The target was an ImmA/IrrE family metallo-endopeptidase from Bacillota. Its binding site comprised several β-strands and the surrounding loops, which presented nonpolar side chains alongside exposed backbone groups.

Target sequence: MSQIRNKAELYQAAAELRRQLCLPECCTSGVVFDRIQSQPGIQIAFLPFQSPALRGMCSPGKPGQEDIILLSSRLTGRERGFYAAHEWLHLCWHRDASKSPFLCGEYRFPQQDSFLEWQANEGAAEILMPWRQVVGLVLECPPDPDSRESLIRLRLRLADRFGVSDQMAAVRLESLRYEIACALKGESPDTIELLSVREQQRRGIQAQSLEKKARLLFAREQEYHRRLRNIDI

Starting minibinder, 74 residues: MDKKEIKRKAKLVFLVIKRIVEDGGLPLTESAKEELKKLKKYLDNADDEKEFQIVFRKFLKLFDSIDEEIKKEF

Co-folded model of the target and the binder:
Amino acid sequence: MSQIRNKAELYQAAAELRRQLCLPECCTSGVVFDRIQSQPGIQIAFLPFQSPALRGMCSPGKPGQEDIILLSSRLTGRERGFYAAHEWLHLCWHRDASKSPFLCGEYRFPQQDSFLEWQANEGAAEILMPWRQVVGLVLECPPDPDSRESLIRLRLRLADRFGVSDQMAAVRLESLRYEIACALKGESPDTIELLSVREQQRRGIQAQSLEKKARLLFAREQEYHRRLRNIDI
Amino acid sequence: MDKKEIKRKAKLVFLVIKRIVEDGGLPLTESAKEELKKLKKYLDNADDEKEFQIVFRKFLKLFDSIDEEIKKEF
Repeated sequence: MSQIRNKAELYQAAAELRRQLCLPECCTSGVVFDRIQSQPGIQIAFLPFQSPALRGMCSPGKPGQEDIILLSSRLTGRERGFYAAHEWLHLCWHRDASKSPFLCGEYRFPQQDSFLEWQANEGAAEILMPWRQVVGLVLECPPDPDSRESLIRLRLRLADRFGVSDQMAAVRLESLRYEIACALKGESPDTIELLSVREQQRRGIQAQSLEKKARLLFAREQEYHRRLRNIDI
Repeated sequence: MDKKEIKRKAKLVFLVIKRIVEDGGLPLTESAKEELKKLKKYLDNADDEKEFQIVFRKFLKLFDSIDEEIKKEF
């Protein structure tokens, strides 16, 4: 596997994996889960992990052995596709990640390397919620930037469209804030450059965060209602 | 859960334990290594659903302990 260095290369690698899974262009996280589970040499099991922070882990097999993905039985139907994809990406891209000191061996799944975890999280998000389809959804139903309800509705529509949790949709909109901003300005998805937050910072780019905007609107609503409660008649 | 699914899960858990022990990839204390070997032996001897559930609980406790040791190192 070639080394993935940036968001554009990550998304291209994710597109290759979507083709390997034979995913329909329009599908939900449940379909993604089923296709990962059907991969030859992959075994998935749900276990009642005692730590609520432990969502999943993987155990790569040697040649001729099965790869194993263990997932928390606490995961909902809207959550398990993401975590299955996350662990599967470690099996696809990070089998040799145990080049770290012996103390960080290949069995250390959640905290092994922040860049590799970013790749697995962002890659899983792209597999489940492809950026072009997210942008398409935003353009189909452009949010009113001055309406918190409109911003919440967009997030919920994204969650329903892809069969993911509300939080996963929120994180996805945040990760794509630059690309969404470009699309809302009228740039074609064919010309929009995929930029991580770090790449945006190096270029002096500041893209508006829909999640931050929603929080600002909520704060304004709380201040307005506080002022109304203080009115004497 | 039926007996066939419990046995499949037990086999997978056993393989993960085996890989941890044989590959030596985790910085395990001697106590944790001994517990892993005991769990492997108990898994081999488990014969019914209740025995499998007891072994699963012990295995999950050990995983929580291993996870905490990993977090201390970062």

All structures and binding effects described here were predictions, however plausible, and none was measured.

The starting binder engaged the target mainly through helices 1 and 3. On helix 1, Leu12, Val13, Leu15 and Val16 covered a surface formed by target Gln43, Leu47, Ile68 and Leu70, flanked by polar contacts from binder Arg8, Lys9, Arg19 and Asp23. On helix 3, Leu60 lay against target Leu47 and Pro48, Phe63 against target Met57, and Asp64 against target Gln50. Each variant was built on the best design so far and compared with it.

Variant R19Y+F74L behaved in the predictions as a severely compromised binder. Arg19, on binder helix 1, had hydrogen-bonded to the backbone of target Ser59 and Glu66 and to the Ser59 side chain, while the binder's terminal Phe74 had rested on target Arg108. The variant could not be placed reliably on the target. Tyrosine cannot reproduce the array of donors in a guanidinium group, which made position 19 a plausible cause, although neither mutation was tested alone. Both were discarded.

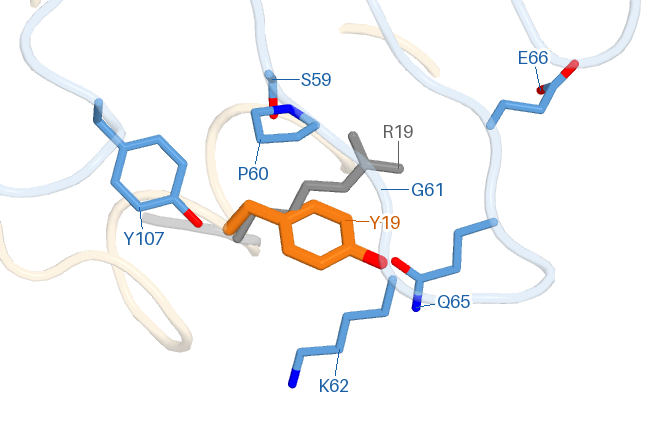
R19Y is overlaid on the earlier pose near target Ser59, Pro60, Gly61, Lys62, Gln65, Glu66 and Tyr107, with the old side chain in gray, the new one in orange and target residues in blue. Only one of the repeated predictions is pictured each time, with dashes for its possible hydrogen bonds; the text follows the consensus of the predictions, so the two can differ.

With F74N, the binder was predicted to rank alongside the starting design. The contact with target Arg108 disappeared, and binder Asn74 found no lasting partner. The pose also moved, separating binder Leu60, Phe63 and Asp64 from target Pro48, Met57 and Gln50, respectively. The contacts did not explain why these losses were tolerated, but the terminal aromatic ring appeared dispensable. The mutation was not retained.

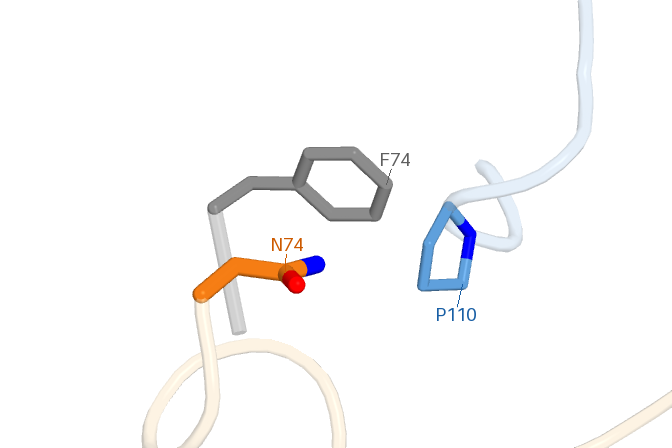
F74N is shown near target Pro110, with the previous binder overlaid on the new pose.

L12W was likely a major setback. Leu12, on binder helix 1, had fitted against target Gln43 and Ile68, whereas the tryptophan variant yielded no dependable binding pose. The indole ring was presumably too bulky for the space between the helix and the target strands, so its extra nonpolar surface could not be used. The binder kept Leu12.

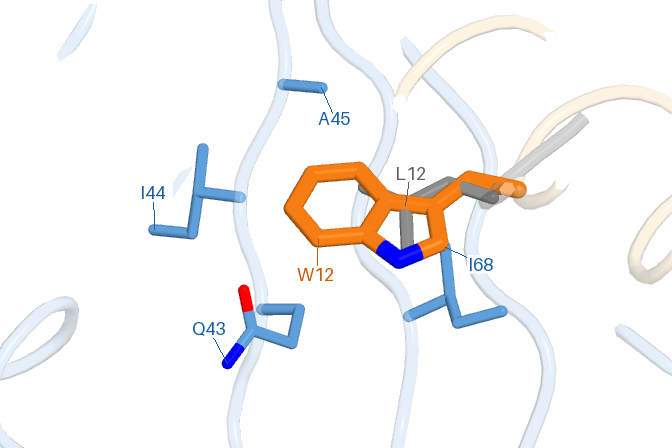
L12W is shown with target Gln43, Ile44, Ala45 and Ile68.

The F74Y variant was expected to keep roughly the affinity of the starting design. Where phenylalanine had leaned on target Arg108, tyrosine only grazed target Pro110, and in the shifted pose binder Asp64 no longer lay against target Gln50. Together with F74N, this suggested that the end of the chain was fairly indifferent to side-chain size and polarity. The starting design remained in place.

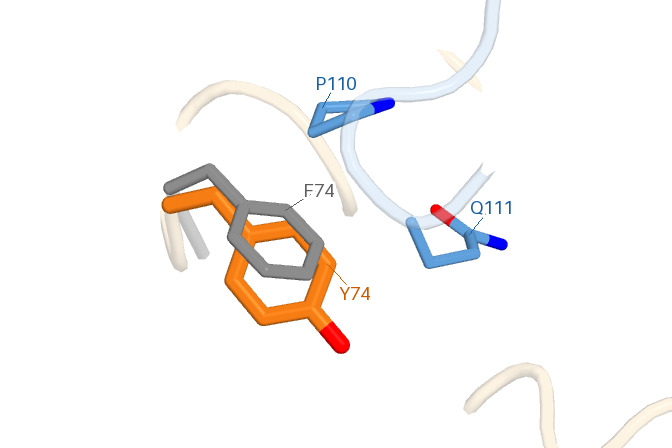
F74Y is shown near target Pro110 and Gln111, with the previous binder overlaid on the new pose.

Relative to the starting design, E73Y was predicted to bind about the same. Neither glutamate nor tyrosine at this position in the binder's terminal loop made a persistent target contact, although the pose changed. Exchanging a charge for an aromatic ring apparently offered little without a surface to meet it, and the mutation was set aside.

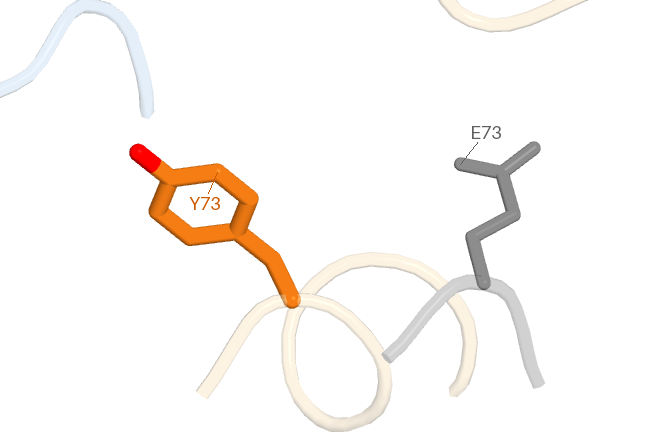
E73Y is shown with the previous binder overlaid on the new pose and no target residue close enough to be drawn.

D67I was flagged by the predictions as probably tighter than the starting design. Asp67, on binder helix 3, had lacked a stable partner, but isoleucine reached target Met57 and Leu103. As the pose adjusted, binder Lys9 also came against target Leu47, and binder Phe63 against target Leu70. A carboxylate is costly to strip of water beside nonpolar residues, whereas an aliphatic side chain benefits from burial, which probably accounted for the gain. D67I was carried forward.

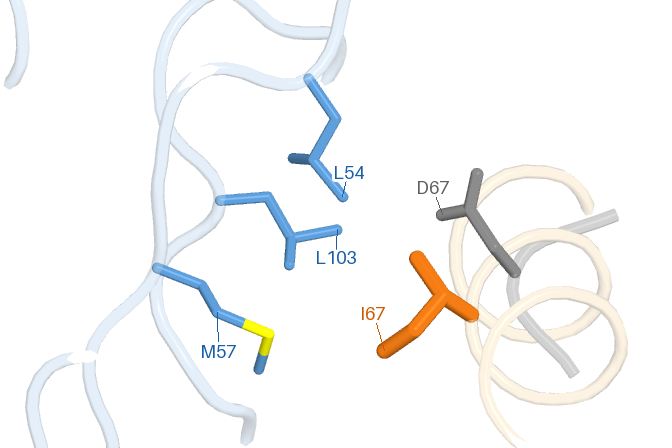
D67I is shown with target Leu54, Met57 and Leu103, with the previous binder overlaid on the new pose.

Variant R8I+R19P was modelled as a far poorer binder than the best design so far. On helix 1, Arg8 had hydrogen-bonded to target Gln43 and the backbone of target Ile44. Binder Arg19 had bonded to target Ser59 and Glu66 while lying along target Ile68. No trustworthy pose emerged for the variant. Neither new side chain can donate a hydrogen bond, and proline may also have distorted the helix, but their separate effects were unresolved. Both arginines were kept.

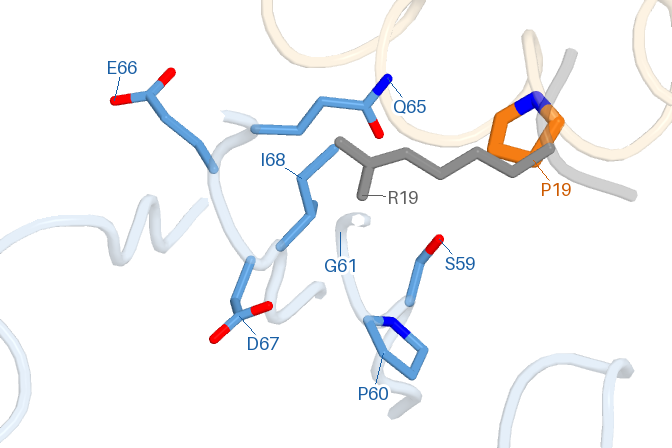
R19P is overlaid on the earlier pose near target Ser59, Pro60, Gly61, Gln65, Glu66, Asp67 and Ile68.

With L15V, predicted binding stayed about level with that of the best design so far. Valine at this helix 1 position contacted target Ile68, as leucine had. The shorter aliphatic side chain seemed sufficient to reach the same partner, but it brought no advantage and was not adopted.

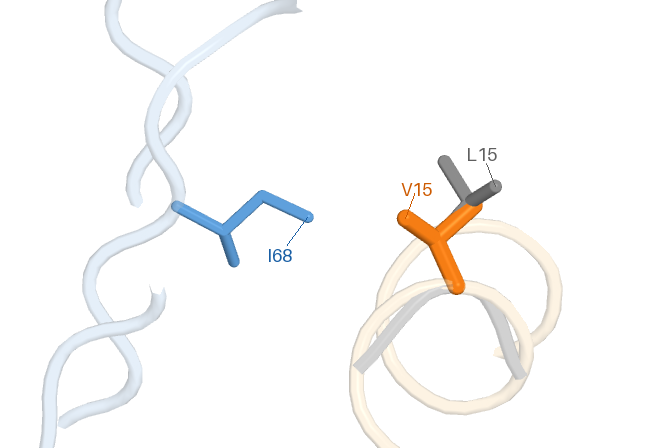
L15V is shown with target Ile68.

R19K was likely a setback. Lysine only brushed target Ser59 and Pro60, giving up the arginine's hydrogen bonds to target Ser59 and Glu66 and its contact with target Ile68. The salt bridge from binder Asp23 to target Lys62 was also lost, as was the contact of binder Leu60 with target Leu47. Because the positive charge was preserved, the result suggested that this site depended on the reach and hydrogen-bonding geometry of the guanidinium group. That reading also fitted the poor outcomes of the paired mutations containing R19Y and R19P. Arginine was retained.

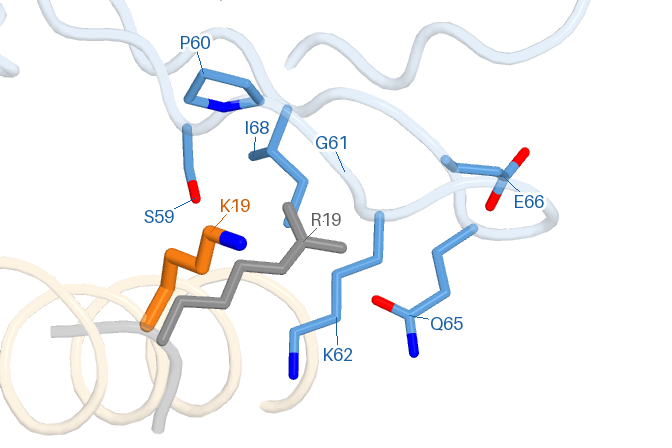
R19K is shown with target Ser59, Pro60, Gly61, Lys62, Gln65, Glu66 and Ile68.

The F56Y variant was expected to gain affinity for the target. Phe56, on binder helix 3, had made only glancing contact with target Leu47, whereas tyrosine settled against it. Meanwhile, binder Lys9 lost its contact with that leucine, and binder Ile67 drew away from target Met57. No hydrogen bond to the target was seen for the added hydroxyl, so the benefit may have come from better seating of the ring. F56Y joined D67I in the best design so far.

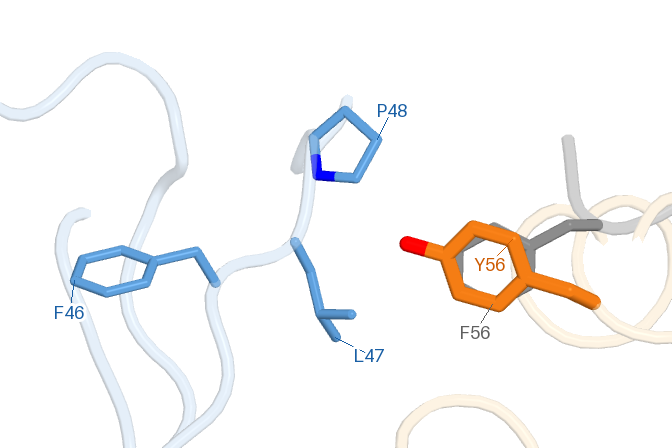
F56Y is shown with target Phe46, Leu47 and Pro48.

Relative to the best design so far, G25I was computed to bind about equally well. Gly25, in a binder loop, had no consistent target contact, while isoleucine reached target Ser100. Placing a nonpolar group against a small polar residue may have gained little, or the loss of glycine's backbone freedom may have offset the gain. The mutation was not carried forward.

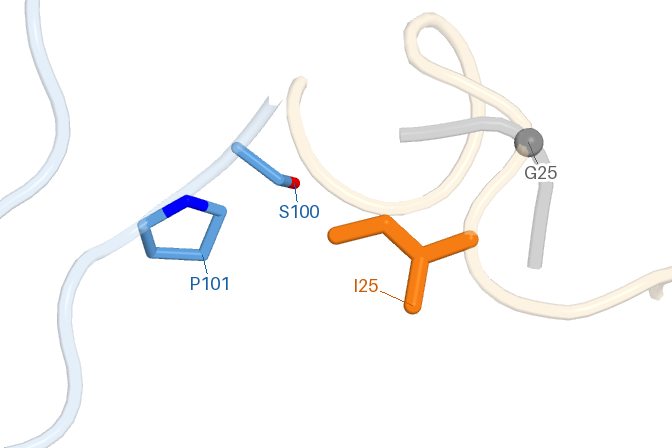
G25I is shown with target Ser100 and Pro101.

F63Y+I67V was flagged by the predictions as probably much looser than the best design so far. On helix 3, Phe63 had nestled among target Phe49, Met57 and Leu70, of which tyrosine kept only Met57. Binder Ile67 had lightly touched target Leu54 and Leu103, but valine held neither. Binder Asp64 also lost a hydrogen bond to the backbone of target Gln50, and a new contact between binder Tyr56 and target Pro48 did not compensate. A hydroxyl in a nonpolar pocket, a shorter reach at position 67, or both could have been responsible. Neither mutation was kept.

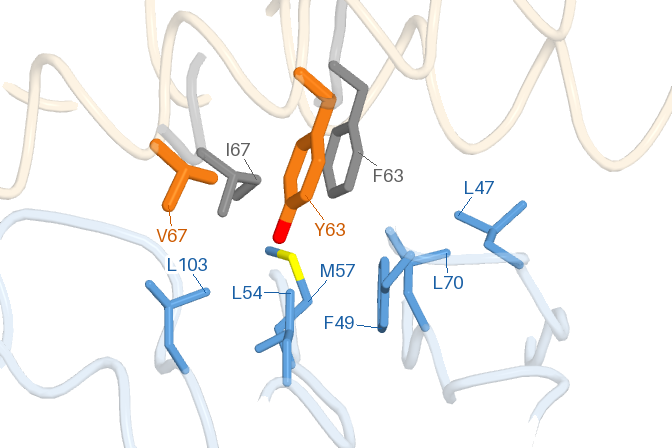
F63Y+I67V is shown with target Leu47, Phe49, Leu54, Met57, Leu70 and Leu103.

Variant V13T behaved as a weaker binder in the predictions. Val13, on helix 1, had sat against target Leu47, which threonine scarcely reached. The two side chains are similar in size and branching, so the loss probably reflected the replacement of a methyl group by a hydroxyl facing a nonpolar partner. The binder retained Val13.

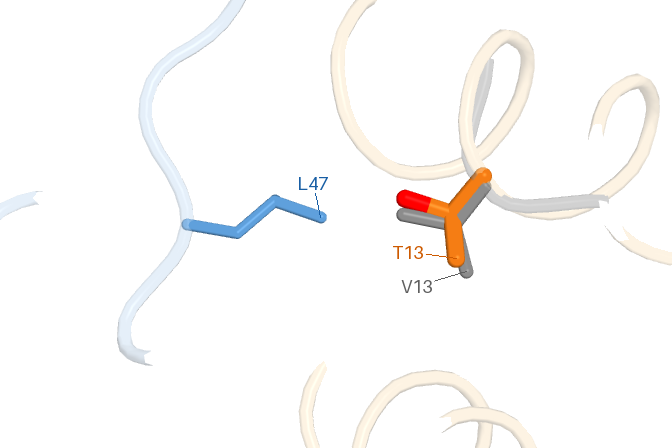
V13T is shown with target Leu47.

With D48T+F63L, the binder was predicted to rank above the best design so far. Binder position 48, in a loop, had no sustained target contact before or after. Binder Leu63 kept target Met57 but gave up the phenylalanine's contacts with target Phe49 and Leu70. Binder Ile67 now packed against target Phe49 and Leu54, while binder Phe74 lost a contact with target Gln111. The smaller leucine may have let the neighbouring helical turn settle into the nonpolar patch, although an indirect contribution from D48T could not be excluded. Both mutations were carried forward.

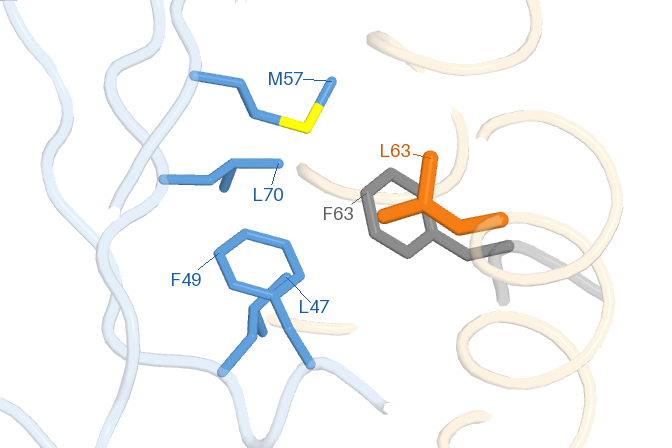
F63L is shown with target Leu47, Phe49, Met57 and Leu70.

L63V was likely a large step backward. Valine lost the leucine's contact with target Met57 and only skimmed target Phe49, from which binder Ile67 also withdrew. Phenylalanine, tyrosine and leucine at position 63 had all reached that methionine, so valine was probably too short. Its β-branching may also have suited the helix less well. The binder kept Leu63.

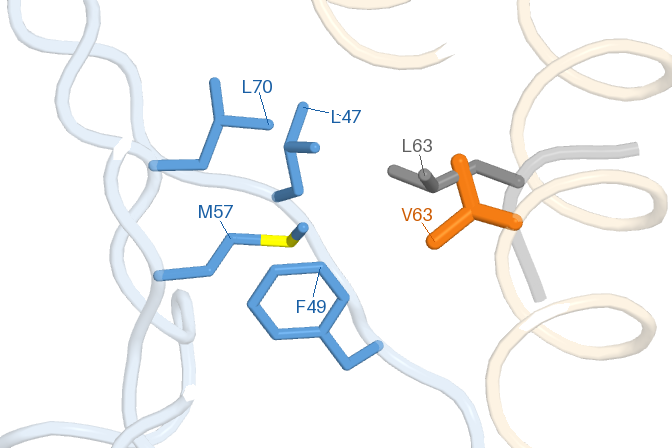
L63V is shown with target Leu47, Phe49, Met57 and Leu70.

The best design overall carried D48T+F56Y+F63L+D67I. It was predicted to bind far better than the starting design, and its interface was modelled with confidence.

Final sequence: MDKKEIKRKAKLVFLVIKRIVEDGGLPLTESAKEELKKLKKYLDNADTEKEFQIVYRKFLKLLDSIIEEIKKEF

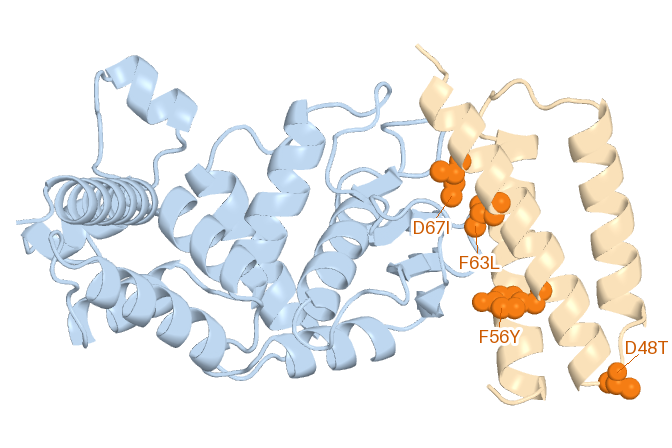
The whole final complex is shown with the target in pale blue, the binder in pale orange and the side chains that differ from the start as orange spheres.

Overall, the predictions favored a closely fitted nonpolar face with polar anchors at its edges. On binder helix 1, this meant aliphatic residues at positions 12, 13, 15 and 16 over target Leu47, Ile68 and Leu70, with binder Ile20 against target Pro101. Arginine was preferred at position 19, where it bonded to the backbone of target Ser59, Pro60 and Glu66. Binder Arg8, Lys9 and Asp23 supplied further polar contacts, though none was varied alone. On helix 3, the favored set was Tyr56 and Leu60 over target Leu47, Leu63 against target Met57, Asp64 at target Gln50, and Ile67 against target Phe49 and Leu54. Binder Ile70 and Lys71 extended this face to target Leu103 and Phe109.

The predictions disfavored a bulky ring at binder position 12, a hydroxyl at 13, lysine at 19 and a short side chain at 63, as well as the combinations R19Y+F74L, R8I+R19P and F63Y+I67V. Single mutations at binder loop positions 25, 73 and 74 made little difference, whereas every predicted gain came with repacking of helix 3 against the target's nonpolar surface.